The target is the mouse UPF0728 protein C10orf53 homolog. Its binding site is made mostly of strands and loops, where aromatic and aliphatic side chains lie among charged residues and glycines.

Target sequence: MPAQAVVTLRYGPYSAVGLSVEHRTYRLQGLQAVLAKDGHQIILEQIEDWNLVELVVNEETVFQCDIQELEFGGDGKLDPLCEEARIAVLNAF

The starting design is a helical minibinder of 85 residues: SEIIRQRIQNFLDATKDEPVDTPEEQREAAIVTADQVTTQLKKYSKEEREEFEREFLELLEEAPMSERLKRINLMAFRFMVRLFQ

Predicted structure:
């Protein structure tokens, strides 16, 4: 069994079609799914930096992306950014 | 293709239980649909956009969600597709 880590998922607001979507998490579901499948505990943290998504492990940012590049929903299997994030967290140990 | 269908299904599954009783709830649901549609249309070629349109309508018709939510999805979808013409 892989070791459990505490991964803080920091996410900022973003906009769609000229309207603020603010801190909606629909685009984070795949990321949460791939991390949970590896056995990690996920803590969500709202931040105010627009478009920013960060994963923090042991107080170090190990992955960063633009939330607009993440796919909606699902288990993350169709989203190559989710696999990159999964590996970045694994490499943090 | 199968990837386009799965992405649509992922979206519909994630949103099937959204409340749409009040005008504000209805507006929020429309914005979420517009966000999804915009994201996909920006990524797709003309041929993929046509496939996305067909598949979205087909999967939406069969989705296990309220008729009101389906109508909101449909209206937002058609509006965004027109804007990308």
């Amino acid at each position: 069994m892989p070791a459990q880590a505490v991964v803080t998922l920091r996410y900022g607001p973003y906009s769609a079609v000229g309207l603020s979507v603010e801190h909606r998490t629909y685009r984070l579901q795949g990321l949460q799914a791939v991390l949970a499948k590896d056995g990690h505990q996920i803590i969500l943290e709202q931040i105010e930096d627009w478009n920013l998504v960060e994963l923090v492990v042991n107080e170090e940012t190990v992955f960063q992306c633009d939330i607009q590049e993440l796919e909606f929903g699902g288990d993350g299997k169709l989203d190559p950014l989710c696999e990159e994030a999964r590996i970045a967290v694994l490499n943090a140990f | 293709s199968e990837i386009i269908r799965q992405r649509i299904q992922n979206f519909l599954d994630a949103t099937k239980d959204e409340p749409v009783d009040t005008p504000e709830e209805q507006r929020e649901a429309a914005i979420v649909t517009a966000d999804q549609v915009t994201t996909q249309l920006k990524k797709y070629s003309k041929e993929e956009r046509e496939e996305f349109e067909r598949e979205f309508l087909e999967l939406l018709e069969e989705a296990p969600m309220s008729e009101r939510l389906k109508r909101i999805n449909l209206m937002a979808f058609r509006f965004m597709v027109r804007l990308f013409q």

All structures and outcomes here come from computation, and none is measured by experiment. Each trial edits the binder and is compared with the baseline, meaning the best design so far.

Any binding penalty from p.Ala14Asp + p.Met80Trp?

Result: None is predicted, and no bonus either. In helix 1, binder Asp14 packs against target Gln29 and hydrogen-bonds to the Gly74 backbone, where alanine only grazes the surface. In helix 4, the larger Trp80 rests on target Val17. Losses elsewhere, including the salt bridge from binder Arg7 to target Glu71, may offset these gains. The baseline stays.

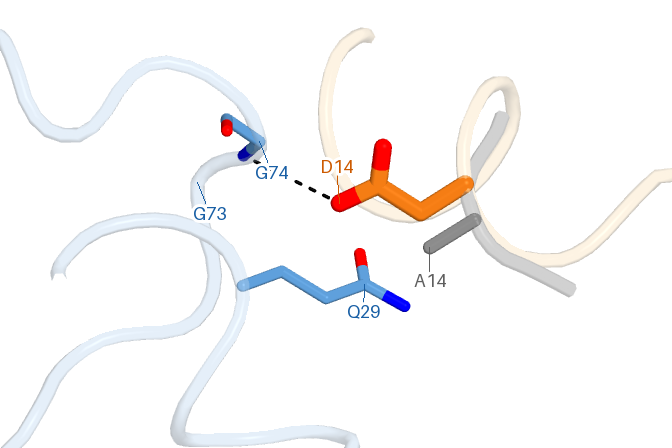
The p.Ala14Asp edit beside target Gln29, Gly73 and Gly74, with the old side chain gray, the new one orange and target residues blue. Here and below, any dashes link polar atoms that lie close in one sampled model; a bond that most other predictions lack is treated as absent in the text.

Is the interaction with the target likely to be reinforced by p.Gln6Leu + p.Asn10Thr?

Result: No, it is predicted to be undermined. In the baseline, these helix 1 residues lie against target Leu78 and Gly74, respectively. The edited binder cannot be placed with confidence, so contacts cannot explain the decline. Neither edit is kept.

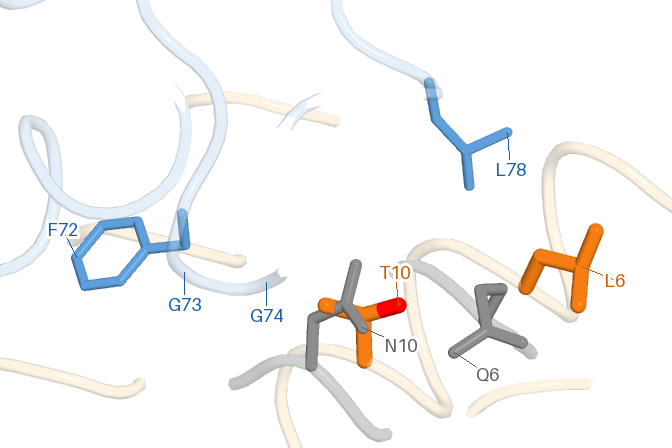
The edits p.Gln6Leu + p.Asn10Thr with target Phe72, Gly73, Gly74 and Leu78.

Is p.Gln36Trp + p.Thr38Tyr a good or bad idea for binding?

Result: Neither, really; predicted binding holds steady. In helix 2, binder Trp36 meets target Phe72 as glutamine does, while Tyr38, despite its size, still only brushes target Val17. Binder Glu18 gains a salt bridge to target Arg24, but binder Arg7 loses its own to target Glu71. The baseline stands.

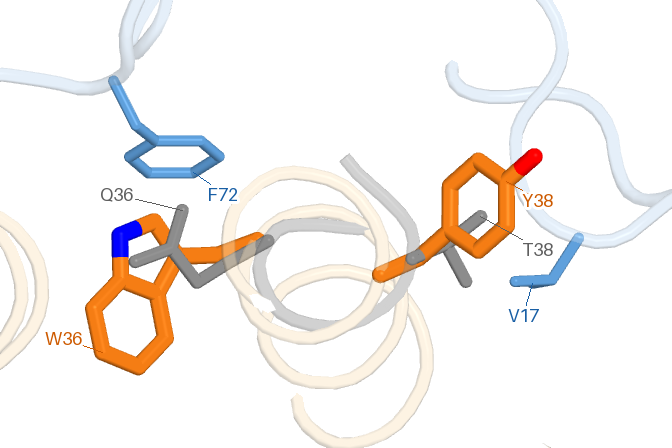
The edits p.Gln36Trp + p.Thr38Tyr with target Val17 and Phe72.

Any binding penalty from p.Gln6Ile + p.Val32Ile?

Result: None is computed, nor any bonus. Binder Ile6 keeps the contact with target Leu78. In helix 2, Ile32, one carbon larger than valine, reaches target Arg24 and Phe72 as well as Tyr26. The wider packing brings no evident advantage, and the edits are dropped.

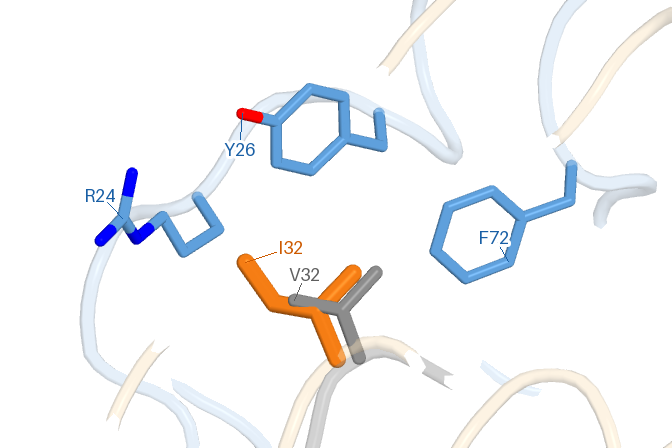
The p.Val32Ile edit with target Arg24, Tyr26 and Phe72.

Is the interaction likely to be reinforced by p.Thr15Ile + p.Gln36Phe?

Result: Yes, reinforcement is predicted. The partners stay the same: binder Ile15 in helix 1 meets target Tyr26, and binder Phe36 meets target Phe72, which binder Thr39 now also touches. Nonpolar side chains probably suit these aromatic rings better than polar ones, although this trial cannot divide the credit. Both edits enter the baseline.

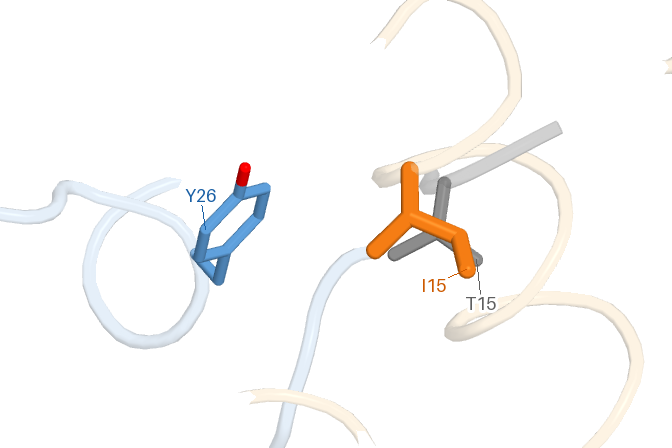
The p.Thr15Ile edit with target Tyr26.

How about p.Arg7Asn + p.Glu28Trp: good or bad for binding?

Result: Bad; predicted binding drops. Binder position 7 in helix 1 gives up its salt bridge to target Glu71, as position 28 in helix 2 does with target Arg24. The tryptophan spreads over target Ser20, Val21, Glu22 and Arg24, apparently without compensating. Binder Asp35 also loses its hydrogen bond to target Tyr14. The baseline stays.

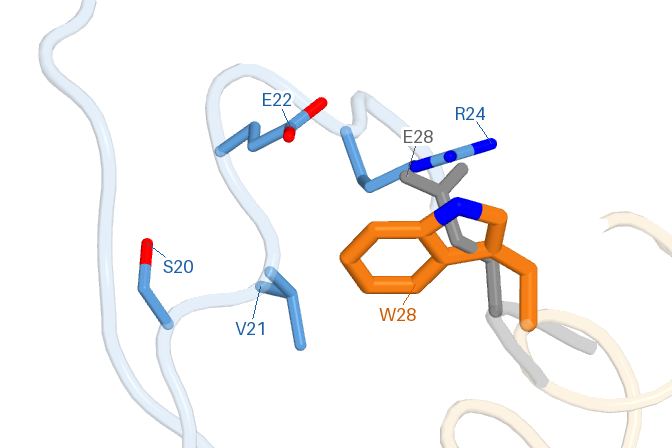
The p.Glu28Trp edit with target Ser20, Val21, Glu22 and Arg24.

Any binding penalty from p.Glu18Met + p.Glu28Asp?

Result: None is expected, and no bonus either. In a binder loop, Met18 still lies against target Tyr26 but lacks glutamate's hydrogen bond. The shorter Asp28 retains the negative charge and the salt bridge to target Arg24. Binder Thr39 slips off target Phe72. Neither edit is carried forward.

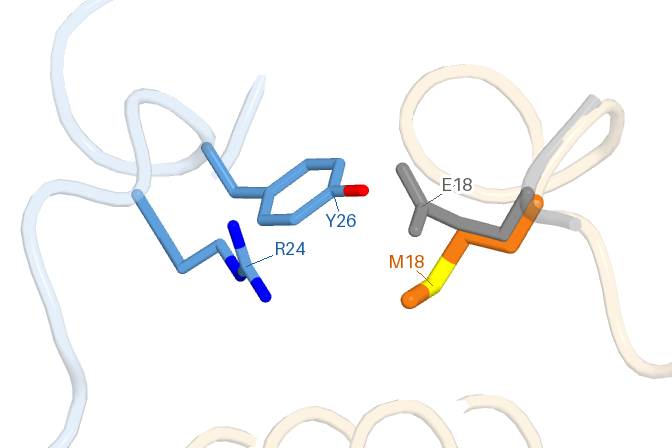
The p.Glu18Met edit with target Arg24 and Tyr26.

Is the interaction likely to be reinforced by p.Glu25His + p.Phe36Gln?

Result: No, the modelled interaction weakens. Binder position 25 in helix 2 has no lasting target contact before or after. Gln36 still touches target Phe72, but binder Thr39 no longer does. Losing ring-against-ring packing is the likelier cause, though the altered charge at position 25 could contribute. The baseline stands.

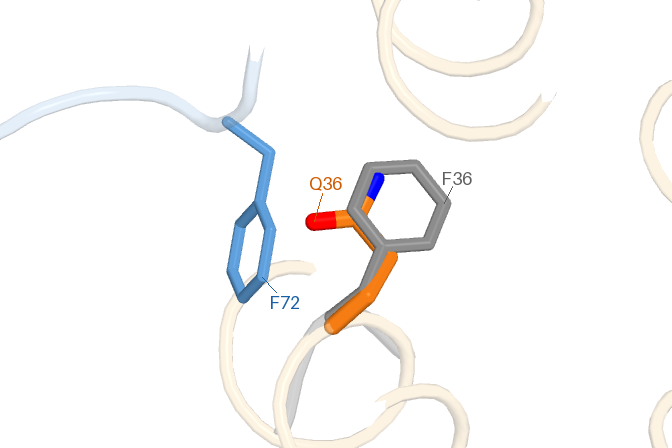
The p.Phe36Gln edit with target Phe72.

Is p.Asn10Leu + p.Phe36Val a good or bad idea for binding?

Result: Bad; predicted binding drops sharply. Binder Leu10 contacts target Gly73 and Leu78 instead of Gly74, while Val36 offers target Phe72 a much smaller surface. Binder Ile15 shifts from target Tyr26 to Phe72, and binder Asp35 loses its Phe72 contact. This suggests an unfavorable rearrangement, to which either edit could contribute. Both are discarded.

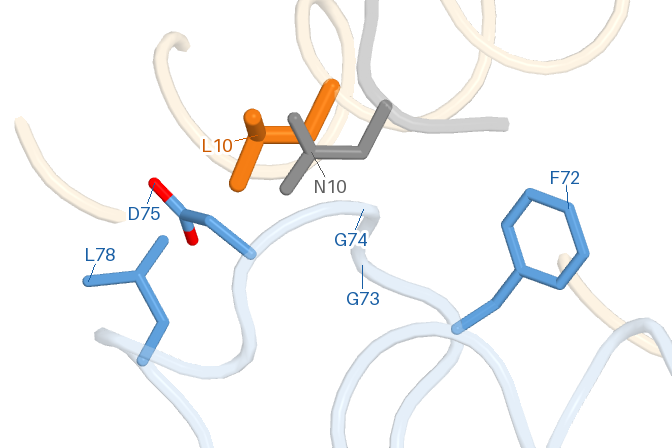
The p.Asn10Leu edit with target Phe72, Gly73, Gly74, Asp75 and Leu78.

Any binding penalty from p.Glu28Gly + p.Val32Ile?

Result: None; the prediction is a bonus. Binder Gly28 surrenders the salt bridge to target Arg24, but binder Glu18 takes it up, and Ile32 packs against that arginine as well as target Tyr26. Removing the glutamate may let its neighbors fit better. Since Ile32 brings no gain when paired with Ile6, it cannot simply take the credit. Both edits join the baseline.

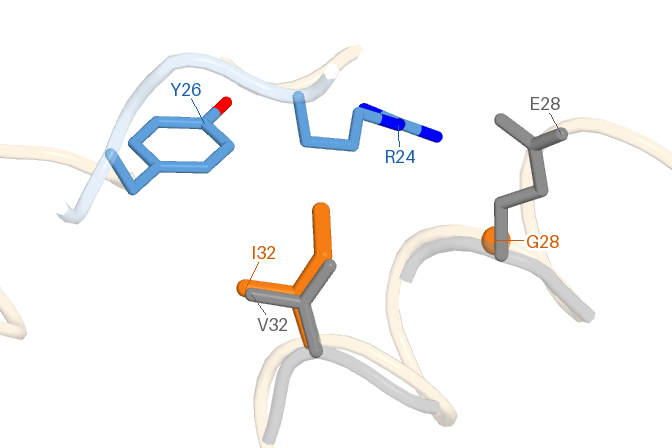
The edits p.Glu28Gly + p.Val32Ile with target Arg24 and Tyr26.

Is the interaction likely to be reinforced by p.Asn10His + p.Gln40Lys?

Result: No, it is predicted to stay much as it is. Binder His10 keeps target Gly74 and also reaches Leu78. In helix 2, Lys40 replaces a hydrogen bond to target Glu71 with a salt bridge, perhaps adding little because binder Arg7 and Lys43 already pair with that glutamate. The baseline stays.

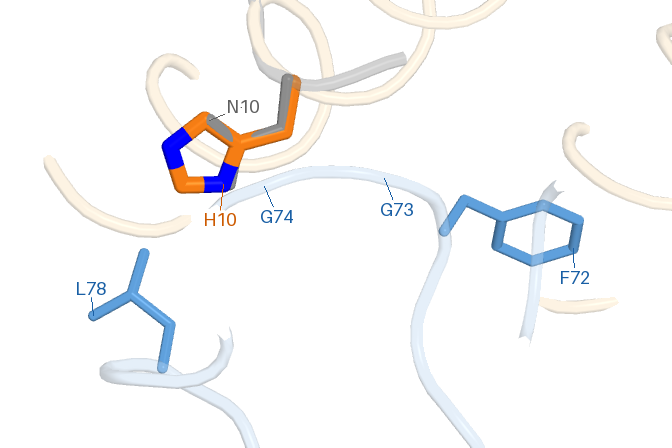
The p.Asn10His edit with target Phe72, Gly73, Gly74 and Leu78.

How about p.Phe11Trp + p.Ile32Asp: good or bad for binding?

Result: Neither; computed binding holds steady. In helix 1, the larger ring of binder Trp11 spans target Tyr26 as well as Phe72. Asp32 keeps isoleucine's packing partners and forms a salt bridge to target Arg24, while binder Glu18 loses its own, so the charge pairing seems merely to move. The edits are dropped.

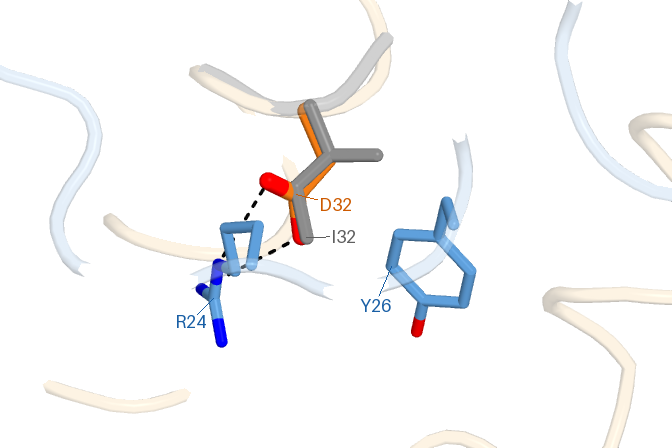
The p.Ile32Asp edit with target Arg24 and Tyr26.

Any binding penalty from p.Glu18Met + p.Lys43His?

Result: None; a bonus is predicted. Binder Met18 trades a salt bridge to target Arg24 and a hydrogen bond to target Tyr26 for packing against that tyrosine. In helix 2, His43 loses lysine's bridge to target Glu71 and finds no stable partner. Flexible, nonpolar methionine may suit the ring, but it gives no gain alongside Asp28 earlier, so the contacts leave this improvement largely unexplained. Both edits enter the baseline.

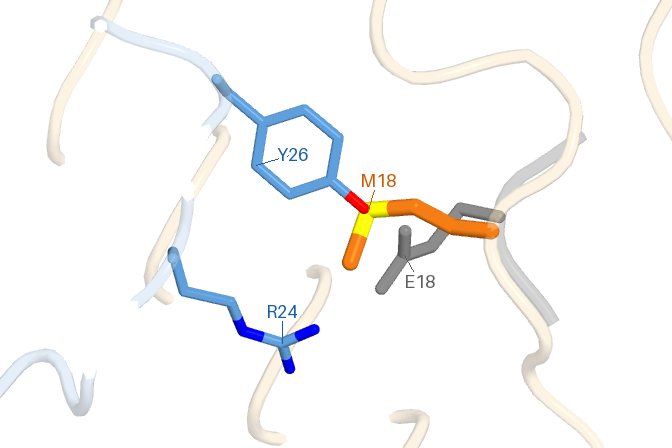
The p.Glu18Met edit with target Arg24 and Tyr26.

Is the interaction likely to be reinforced by p.Ala14Leu + p.Ile32Val?

Result: No, it is predicted to be greatly undermined. Binder Leu14 presses against target Tyr26, Gln29, Phe72 and Gly73, while the shorter Val32 loses target Arg24. Binder Ile15 leaves target Tyr26, binder Arg7 loses its salt bridge, and binder Asp35 loses its hydrogen bond to target Tyr14. Leucine may wedge the surfaces apart, though its effect is not isolated. The baseline stands.

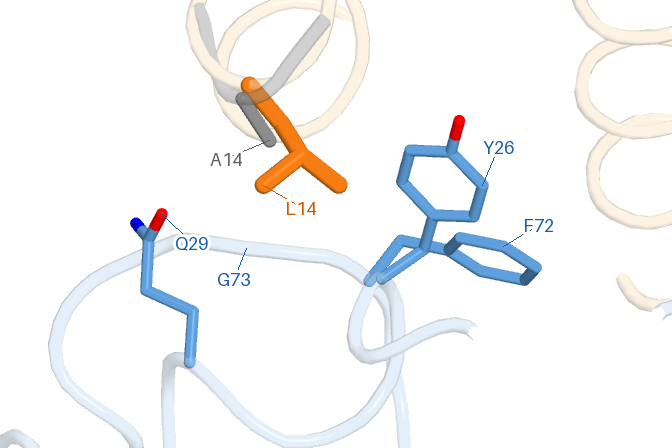
The p.Ala14Leu edit with target Tyr26, Gln29, Phe72 and Gly73.

Is p.Arg7Leu + p.Phe36Val a good or bad idea for binding?

Result: Bad; expected binding falls steeply. Uncharged binder Leu7 cannot form a salt bridge to target Glu71 and settles against Leu78. Val36 still touches target Phe72, but binder Asp35 loses its packing with target Tyr14 and Phe72. Both trials containing Val36 fare far worse, suggesting that valine is too small here, though neither tests it alone. The edits are discarded.

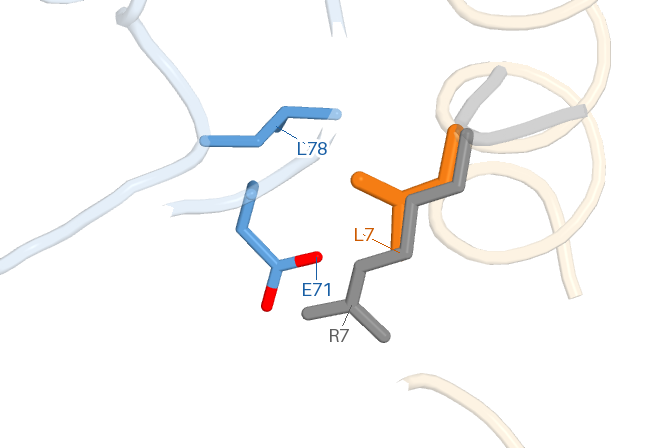
The p.Arg7Leu edit with target Glu71 and Leu78.

Any binding penalty from p.Gln6Ser + p.Thr38Ile?

Result: Yes, a penalty is predicted. The short binder Ser6 scarcely reaches target Leu78, whereas Ile38 now sits against target Val17. Binder Ile32 also switches from target Arg24 to Phe72. The packing lost at position 6 may outweigh that gained at 38. The baseline stays.

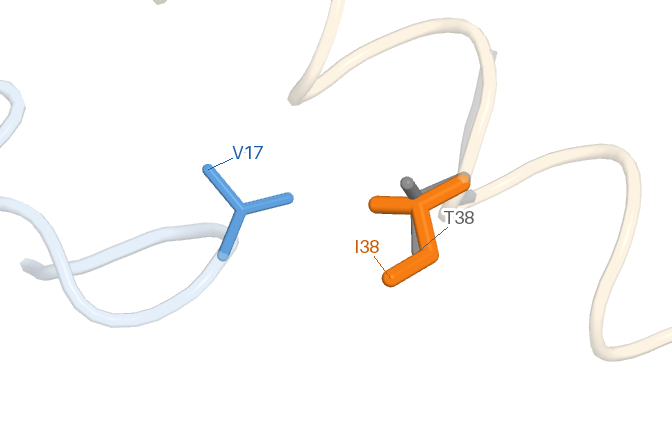
The p.Thr38Ile edit with target Val17.

How about p.Arg7His + p.Ala34Thr: good or bad for binding?

Result: Neither, really; modelled binding holds steady. Binder His7 loses the salt bridge but stays against target Glu71 and adds Leu78. A new hydrogen bond from binder Gln40 to that glutamate may help compensate. In helix 2, Thr34 keeps alanine's contact with target Val17, which binder Met80 loses. Neither edit is kept.

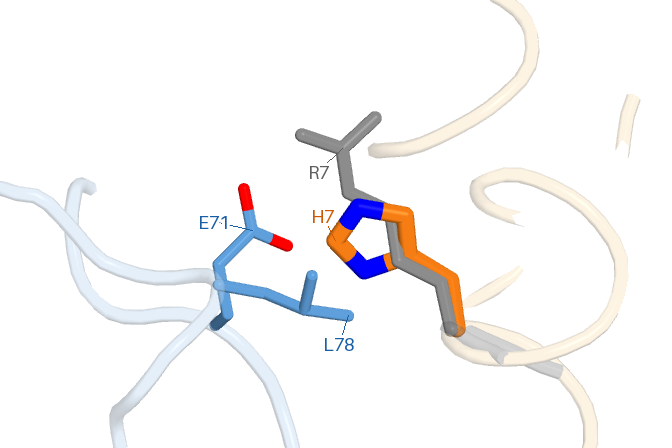
The p.Arg7His edit with target Glu71 and Leu78.

The best design overall carries p.Thr15Ile + p.Glu18Met + p.Glu28Gly + p.Val32Ile + p.Gln36Phe + p.Lys43His. It is predicted to bind far better than the starting design, and its interface is modelled with confidence.

Final sequence: SEIIRQRIQNFLDAIKDMPVDTPEEQRGAAIITADFVTTQLKHYSKEEREEFEREFLELLEEAPMSERLKRINLMAFRFMVRLFQ

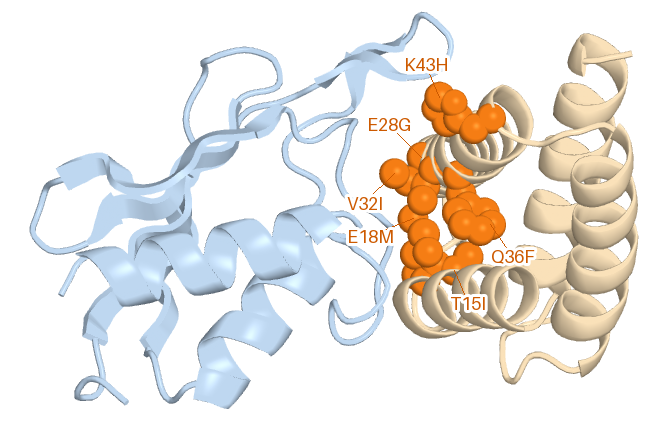
The whole final complex, with the target pale blue, the binder pale orange and side chains that differ from the start as orange spheres.

The predictions favor a binder that covers the target's aromatic rings with nonpolar side chains. Binder Phe11 and Phe36 meet target Phe72, while binder Ile15, Met18 and Ile32 gather around target Tyr26. Phenylalanine at 36 is the best-supported choice, and position 32 also tolerates aspartate when paired with Trp11. Binder Ile31, Ala34 and Met80 cover the patch formed by target Val17 and Leu19.

Polar residues complete the modelled interface. Binder Asp35 pairs with target Arg27 and hydrogen-bonds to target Tyr14, and binder Thr39 also bonds to that arginine, though no trial edits either position. Binder Gln6, Arg7 and Asn10 line the target loop from Glu71 to Leu78. Position 6 appears to need enough length to reach target Leu78, and position 7 a side chain that stays against target Glu71, such as arginine or histidine. The salt bridges from binder positions 28 and 43 appear dispensable.

With the caution that every edit is tested in a pair, the predictions favor avoiding valine or glutamine at binder position 36, asparagine or leucine at 7, and added bulk such as Leu14 or Trp28, whose new contacts come with losses elsewhere.